Shaping a nanobody against an antibiotic biosynthesis monooxygenase

The target, an antibiotic biosynthesis monooxygenase: MVTVGLLATLHAAPGKEDEVASFLAGALPLAQAERGTVACFCFRVDESTFGIFDAFGDADALQAHLDGDIAGALMGHAGQLLAKPPEIRQVQVLAAKLPG

The starting nanobody: QVQLVESGGGLVQAGGSLRLSCAASGYTDSIFYVGWFRQAPGKEREGVAAMFVKSGLTLYADSVKGRFTISRDKGKNTVYLQMDSLKPEDTATYYCAALTLPGGRGGKEHWGQGTQVTVSS

Backbone model:
């Protein structure tokens, strides 16, 4: 059951689009090591726009994720590839269908 | 609740410097992501500089890298934007914004009222 999530929008710098895609694909295993993160999606919206959606069982799990250095370190590396700071929003999950 | 108040804007000639301040009050210990955004007339609001509070990691828009520096004084609950080598294209209303950890509910974005920066050629 997921109830809260983080939605980040990332804007690749011109000429860095494929590098952002590769960075997101390679960074996913680090996010998967976080026990409280129920779901994580790294996705491409268009040529230069990407996103990350993470979902959690409760606010405590989200807080533990935000307290960790992994989110900050991932954003730090992506900052070399991004045209501007990511837009980050916390969302309430109203409904979800998950495997299992 | 968190309240954010910006100050330090003004009129400056190109090549000059300004330092913006964002004073935070209320339940400020819950802030995890804080930054500066700007909006020029007729344009969408854009992120300029941001910081993850716990790690201190900073992020900048390409248009301001090397010229702007975000910093934080935790003791005064104040975030700064040092703006050097200003250009007319930096003219905008600058907003401070913060994301807070949820208090048993969803998180919330908090925005200041903005401070005007005008850079004359």
């Amino acid at each position: 059951m997921v109830t809260v999530g983080l939605l980040a929008t990332l804007h690749a710098a011109p000429g860095k689009e494929d590098e952002v895609a590769s960075f997101l694909a390679g960074a996913l295993p680090l996010a998967q090591a976080e026990r409280g993160t129920v779901a994580c999606f790294c996705f491409r919206v268009d040529e230069s726009t990407f996103g990350i959606f993470d979902a959690f069982g409760d606010a405590d799990a989200l807080q533990a994720h935000l307290d960790g250095d992994i989110a900050g370190a991932l954003m730090g590396h992506a900052g070399q590839l991004l045209a501007k700071p990511p837009e980050i929003r916390q969302v309430q999950v109203l409904a979800a269908k998950l495997p299992g | 609740q968190v309240q954010l108040v910006e100050s330090g804007g003004g009129l400056v000639q190109a090549g000059g410097s300004l330092r913006l301040s964002c004073a935070a009050s209320g339940y400020t210990d819950s802030i995890f992501y804080v930054g500066w955004f700007r909006q020029a007339p007729g344009k969408e609001r854009e992120g300029v500089a941001a910081m993850f509070v716990k790690s201190g990691l900073t992020l900048y828009a390409d248009s301001v890298k090397g010229r702007f520096t975000i910093s934080r004084d935790k003791g005064k609950n104040t975030v700064y934007l040092q703006m050097d080598s200003l250009k007319p294209e930096d003219t905008a209303t600058y907003y401070c914004a913060a994301l807070t950890l949820p208090g048993g509910r969803g998180g919330k974005e908090h925005w200041g009222q903005g401070t005007q920066v005008t850079v004359s050629s």

The site spans a helical stretch of the target from Ala59 to Gln80, a loop from Leu82 to Pro86 and a strand from Ile88 to Gln92, along with Leu6, Ala13 and Pro14. All structures and binding effects here are computed, not measured. Nanobody residues are numbered sequentially along the chain. The starting design, whose position on the target is uncertain, is the current lead until a variant outranks it.

1. What does L59M do in CDR2, where Leu59 has no established contacts? The variant ranks worse. Methionine is similarly hydrophobic but more flexible, and the nanobody remains without a reliable placement.

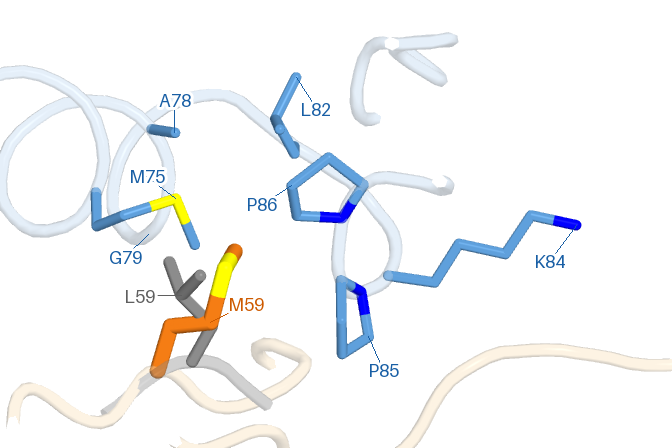
L59M near target Met75, Gly79, Leu82, Pro85 and Pro86, with the old side chain gray, the new one orange and target residues blue. The close-ups each come from a single predicted structure, whose polar contacts are dashed; the text counts only contacts that most of the models share.

2. How does E109W fare, replacing a CDR3 acid of unknown role with a large aromatic? Predicted binding is reduced. No dependable binding mode emerges to show why.

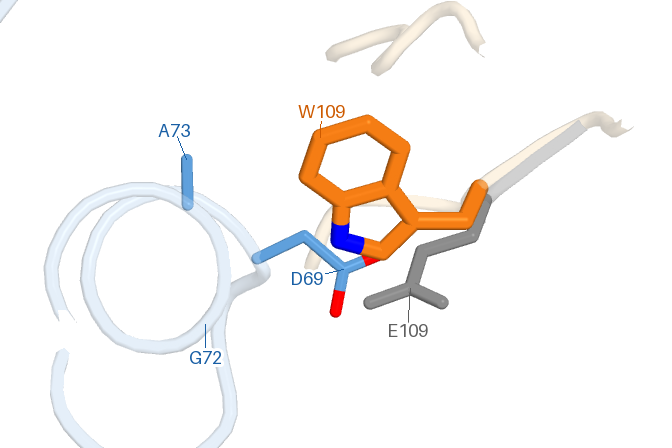
E109W in superposed models, with target Asp69, Gly72 and Ala73.

3. And E109Q, which keeps roughly the shape of Glu109 but removes its charge? This is computed to be unfavorable. Both replacements lose the negative charge, which may matter, but no contacts can be assigned to support that idea.

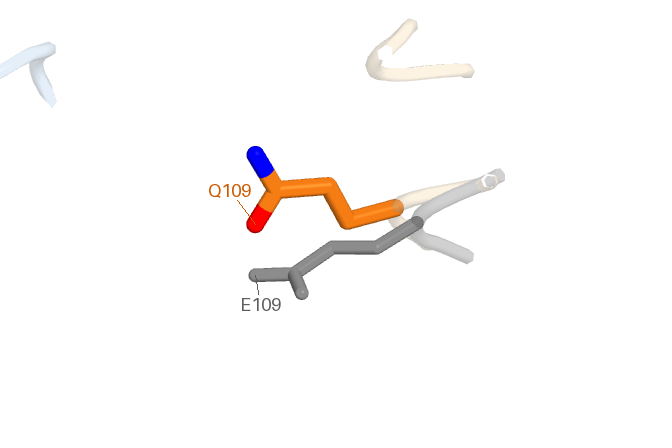
E109Q in superposed models, with no target residue close enough to draw.

4. What follows from S55N, which puts an amide in place of a CDR2 hydroxyl with no known partner? The variant ranks worse. Its docking is still uncertain, leaving the cause open.

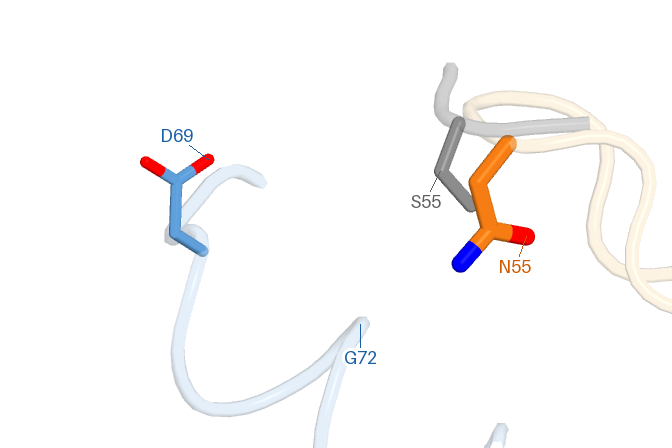
S55N with target Asp69 and Gly72.

5. What is the effect of Y33L in CDR1, where Tyr33 has no defined contacts so far? Predicted binding falls. Leucine gives up both ring and hydroxyl, and this unsettled model cannot say which is missed.

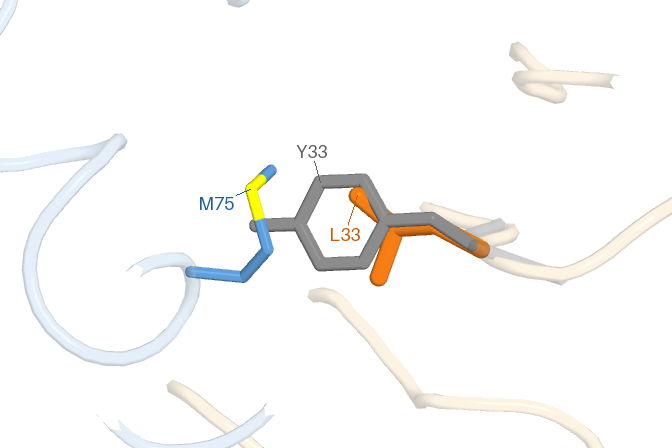
Y33L in superposed models, with target Met75.

6. How does L57N compare, making a CDR2 residue polar while its partners are unknown? It ranks worse. The loss of hydrophobic surface is a possible cause, though the complex is too poorly defined to tell.

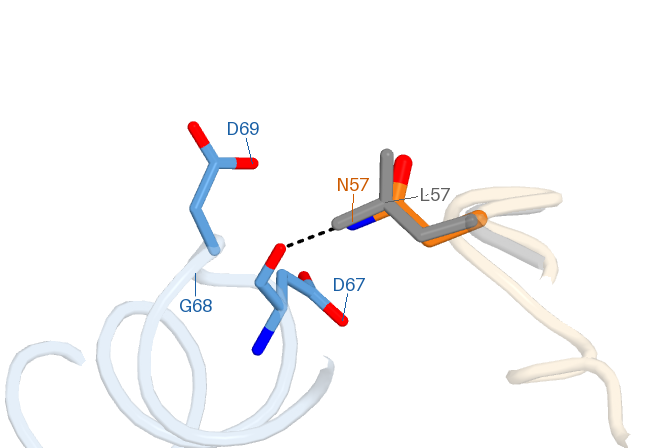
L57N in superposed models, with target Asp67, Gly68 and Asp69.

7. What about L99R, which puts a long, positive side chain in place of Leu99, as yet unplaced, in CDR3? The change is computed to be unfavorable. Again no trustworthy pose results, and the starting design remains the current lead.

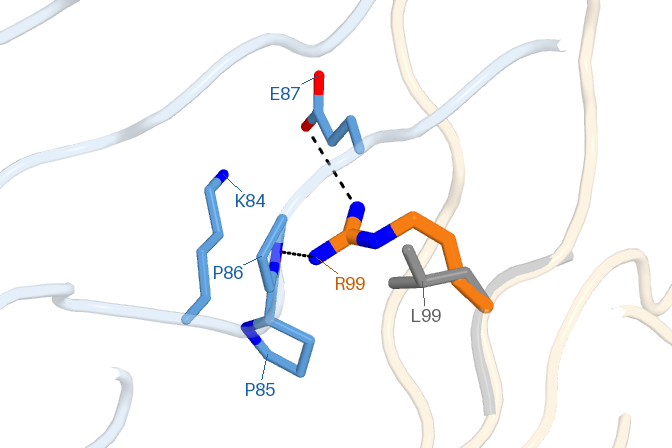
L99R in superposed models, with target Lys84, Pro85, Pro86 and Glu87.

8. What happens with P102Q, at a CDR3 proline that has no assigned contacts? Predicted binding is improved, and the variant becomes the current lead. The nanobody now adopts a credible pose, with Gln102 just brushing target Gln90. So light a contact explains little. More likely, removing proline's ring frees the backbone and lets the loop lie along the target strand.

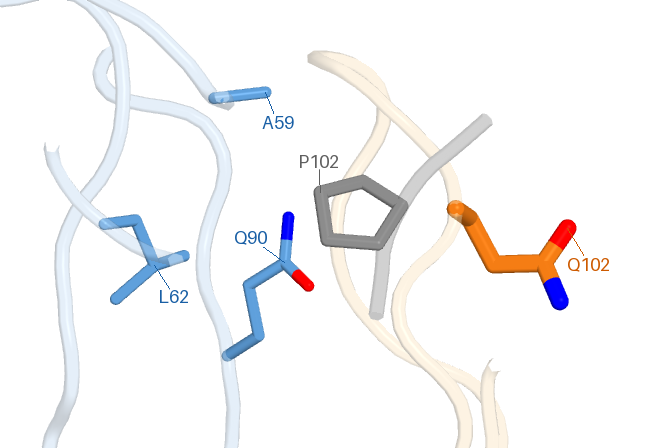
P102Q with target Ala59, Leu62 and Gln90.

9. What does Q102D make of that faint contact with target Gln90? Predicted binding is essentially unchanged, so Gln102 stays. Asp102 forms a backbone hydrogen bond to Gln90, while the nanobody's Gly103 loses its own. This even trade suggests that being rid of proline matters more here than the choice of polar side chain.

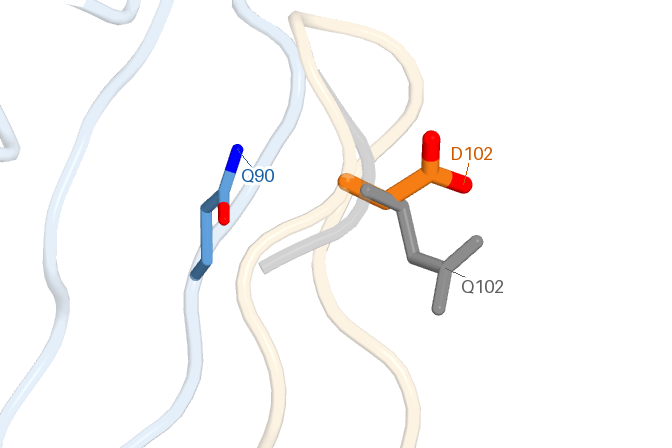
Q102D with target Gln90.

10. Leu101 in CDR3 rests against target Leu62, Leu66 and Gln90; how does the shorter side chain of L101V fare? The variant ranks better and is carried forward. Val101 keeps only Leu62, and Gly103 loses its backbone hydrogen bond to Gln90. In CDR2, however, Phe52 gains packing against target Ala71 and Gly72, and Lys54 against target Asp69. The smaller residue may let the nanobody settle closer to the helical stretch.

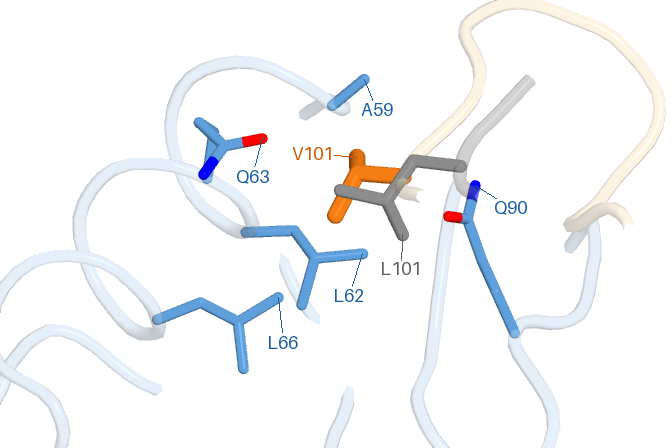
L101V with target Ala59, Leu62, Gln63, Leu66 and Gln90.

11. In the current lead, Leu99 sits against target Ile88. What does L99D do? Predicted binding is greatly reduced, and the pose becomes unreliable. A carboxylate is costly to bury against isoleucine. Since arginine also ranks worse in the starting design, the position probably needs a nonpolar side chain.

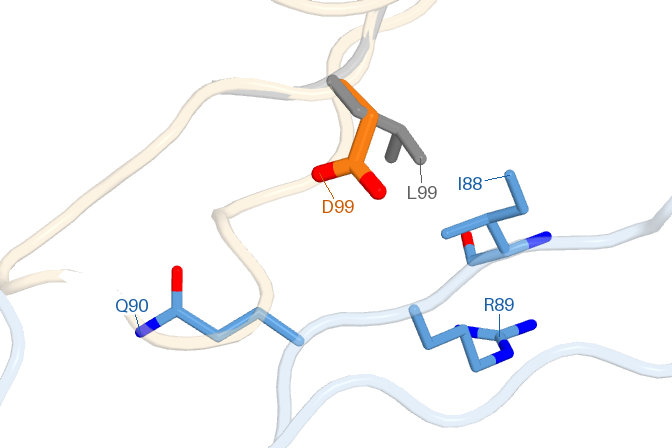
L99D superposed on the current lead, with target Ile88, Arg89 and Gln90.

12. Tyr33 now hydrogen-bonds to the backbone of target Pro86 and leans on Ile88. How does Y33V compare? It ranks far worse, with no well-defined complex. Valine is hydrophobic but, like leucine, lacks tyrosine's reach and hydroxyl, so it presumably cannot serve both partners.

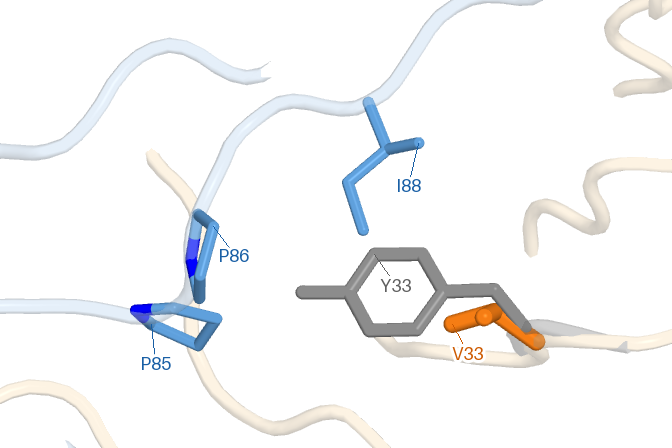
Y33V superposed on the current lead, with target Pro85, Pro86 and Ile88.

13. What comes of R105S, at a CDR3 arginine that only grazes target Gln92? The change is computed to be strongly unfavorable, and the placement is no longer dependable. That slight contact does not account for the loss. Arg105 might influence loop shape or overall charge.

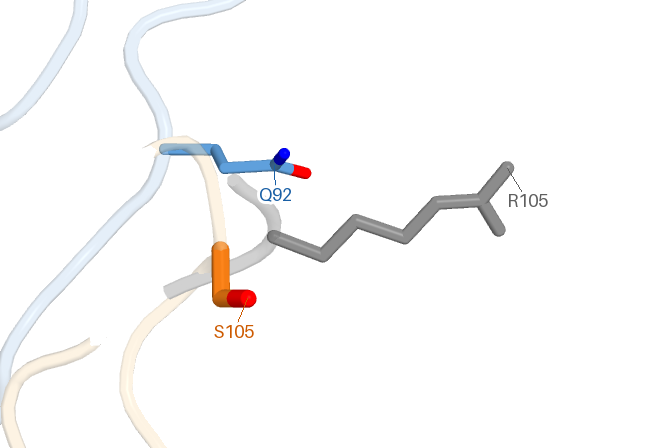
R105S with target Gln92.

14. Lys54 in CDR2 lies against target Asp67 and Asp69. What is the result of K54H? Predicted binding drops sharply, as does confidence in the pose. Histidine is shorter and mostly neutral at physiological pH, so it probably complements this acidic patch less well than lysine.

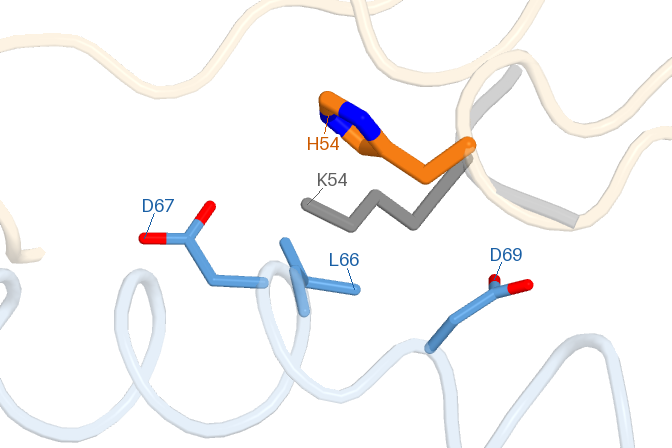
K54H superposed on the current lead, with target Leu66, Asp67 and Asp69.

15. What does Y33A do, leaving a methyl group where tyrosine meets target Pro86 and Ile88? The variant ranks far worse and cannot be placed reliably. Leucine, valine and alanine all fall short here, which points to a need for tyrosine's ring, its hydroxyl or both.

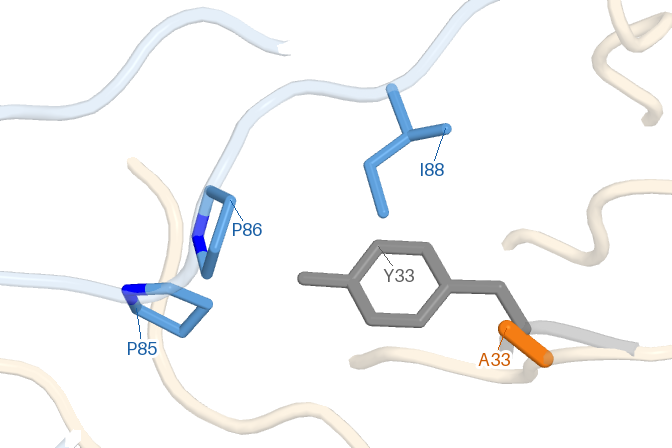
Y33A superposed on the current lead, with target Pro85, Pro86 and Ile88.

16. Leu59 in the current lead contacts target Gly79, Pro85 and Pro86. How does L59F fare? Predicted binding is improved, and the change is kept. Phe59 holds those contacts and adds Met75 and Leu82, although Phe52 leaves Ala71 and Gly72, and Lys54 leaves Asp69. A broad, rigid ring probably fills this nonpolar patch better than leucine. Methionine ranks worse in the starting design, so hydrophobicity alone may not suffice, though the two backgrounds differ.

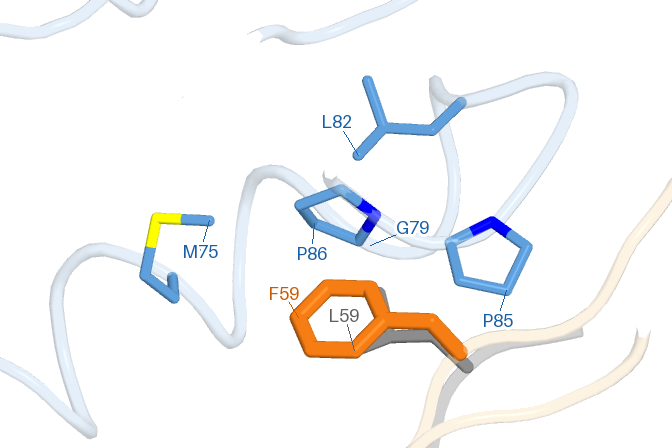
L59F with target Met75, Gly79, Leu82, Pro85 and Pro86.

The best design combines P102Q, L101V and L59F and ranks far better than the start, with a moderately confident predicted interface.

Its sequence: QVQLVESGGGLVQAGGSLRLSCAASGYTDSIFYVGWFRQAPGKEREGVAAMFVKSGLTFYADSVKGRFTISRDKGKNTVYLQMDSLKPEDTATYYCAALTVQGGRGGKEHWGQGTQVTVSS

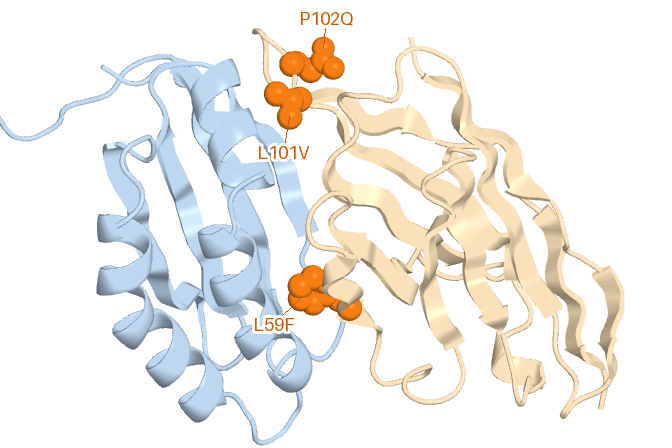
The whole final complex, with the target pale blue, the nanobody pale orange and the side chains changed from the start as orange spheres.

The predictions favor a binder that covers the target's nonpolar surface and hydrogen-bonds to the backbone beside it. Target Ile88 is central, contacted by the nanobody's Phe32, Tyr33, Phe52 and Leu99. Position 33 favors tyrosine, which also bonds to the Pro86 backbone, and position 99 favors leucine over a charge. An aromatic ring at 59 suits the patch from target Met75 to Pro86, with the nanobody's Leu57 alongside on Met75 and Gly76, while lysine at 54 suits target Asp67.

In CDR3, the models prefer the smaller valine at 101 and a polar residue in place of proline at 102; in the final design, Gln102 and Gly107 make backbone hydrogen bonds with target Gln90. Framework residues Asp62 and Lys65 bond to the backbone of target Ala83 and Leu82, respectively, though no variant tests them. The predictions argue against aliphatic residues at 33, charge at 99 and histidine at 54, and, for less clear reasons, against asparagine at 55 or 57, serine at 105, and tryptophan or glutamine at 109.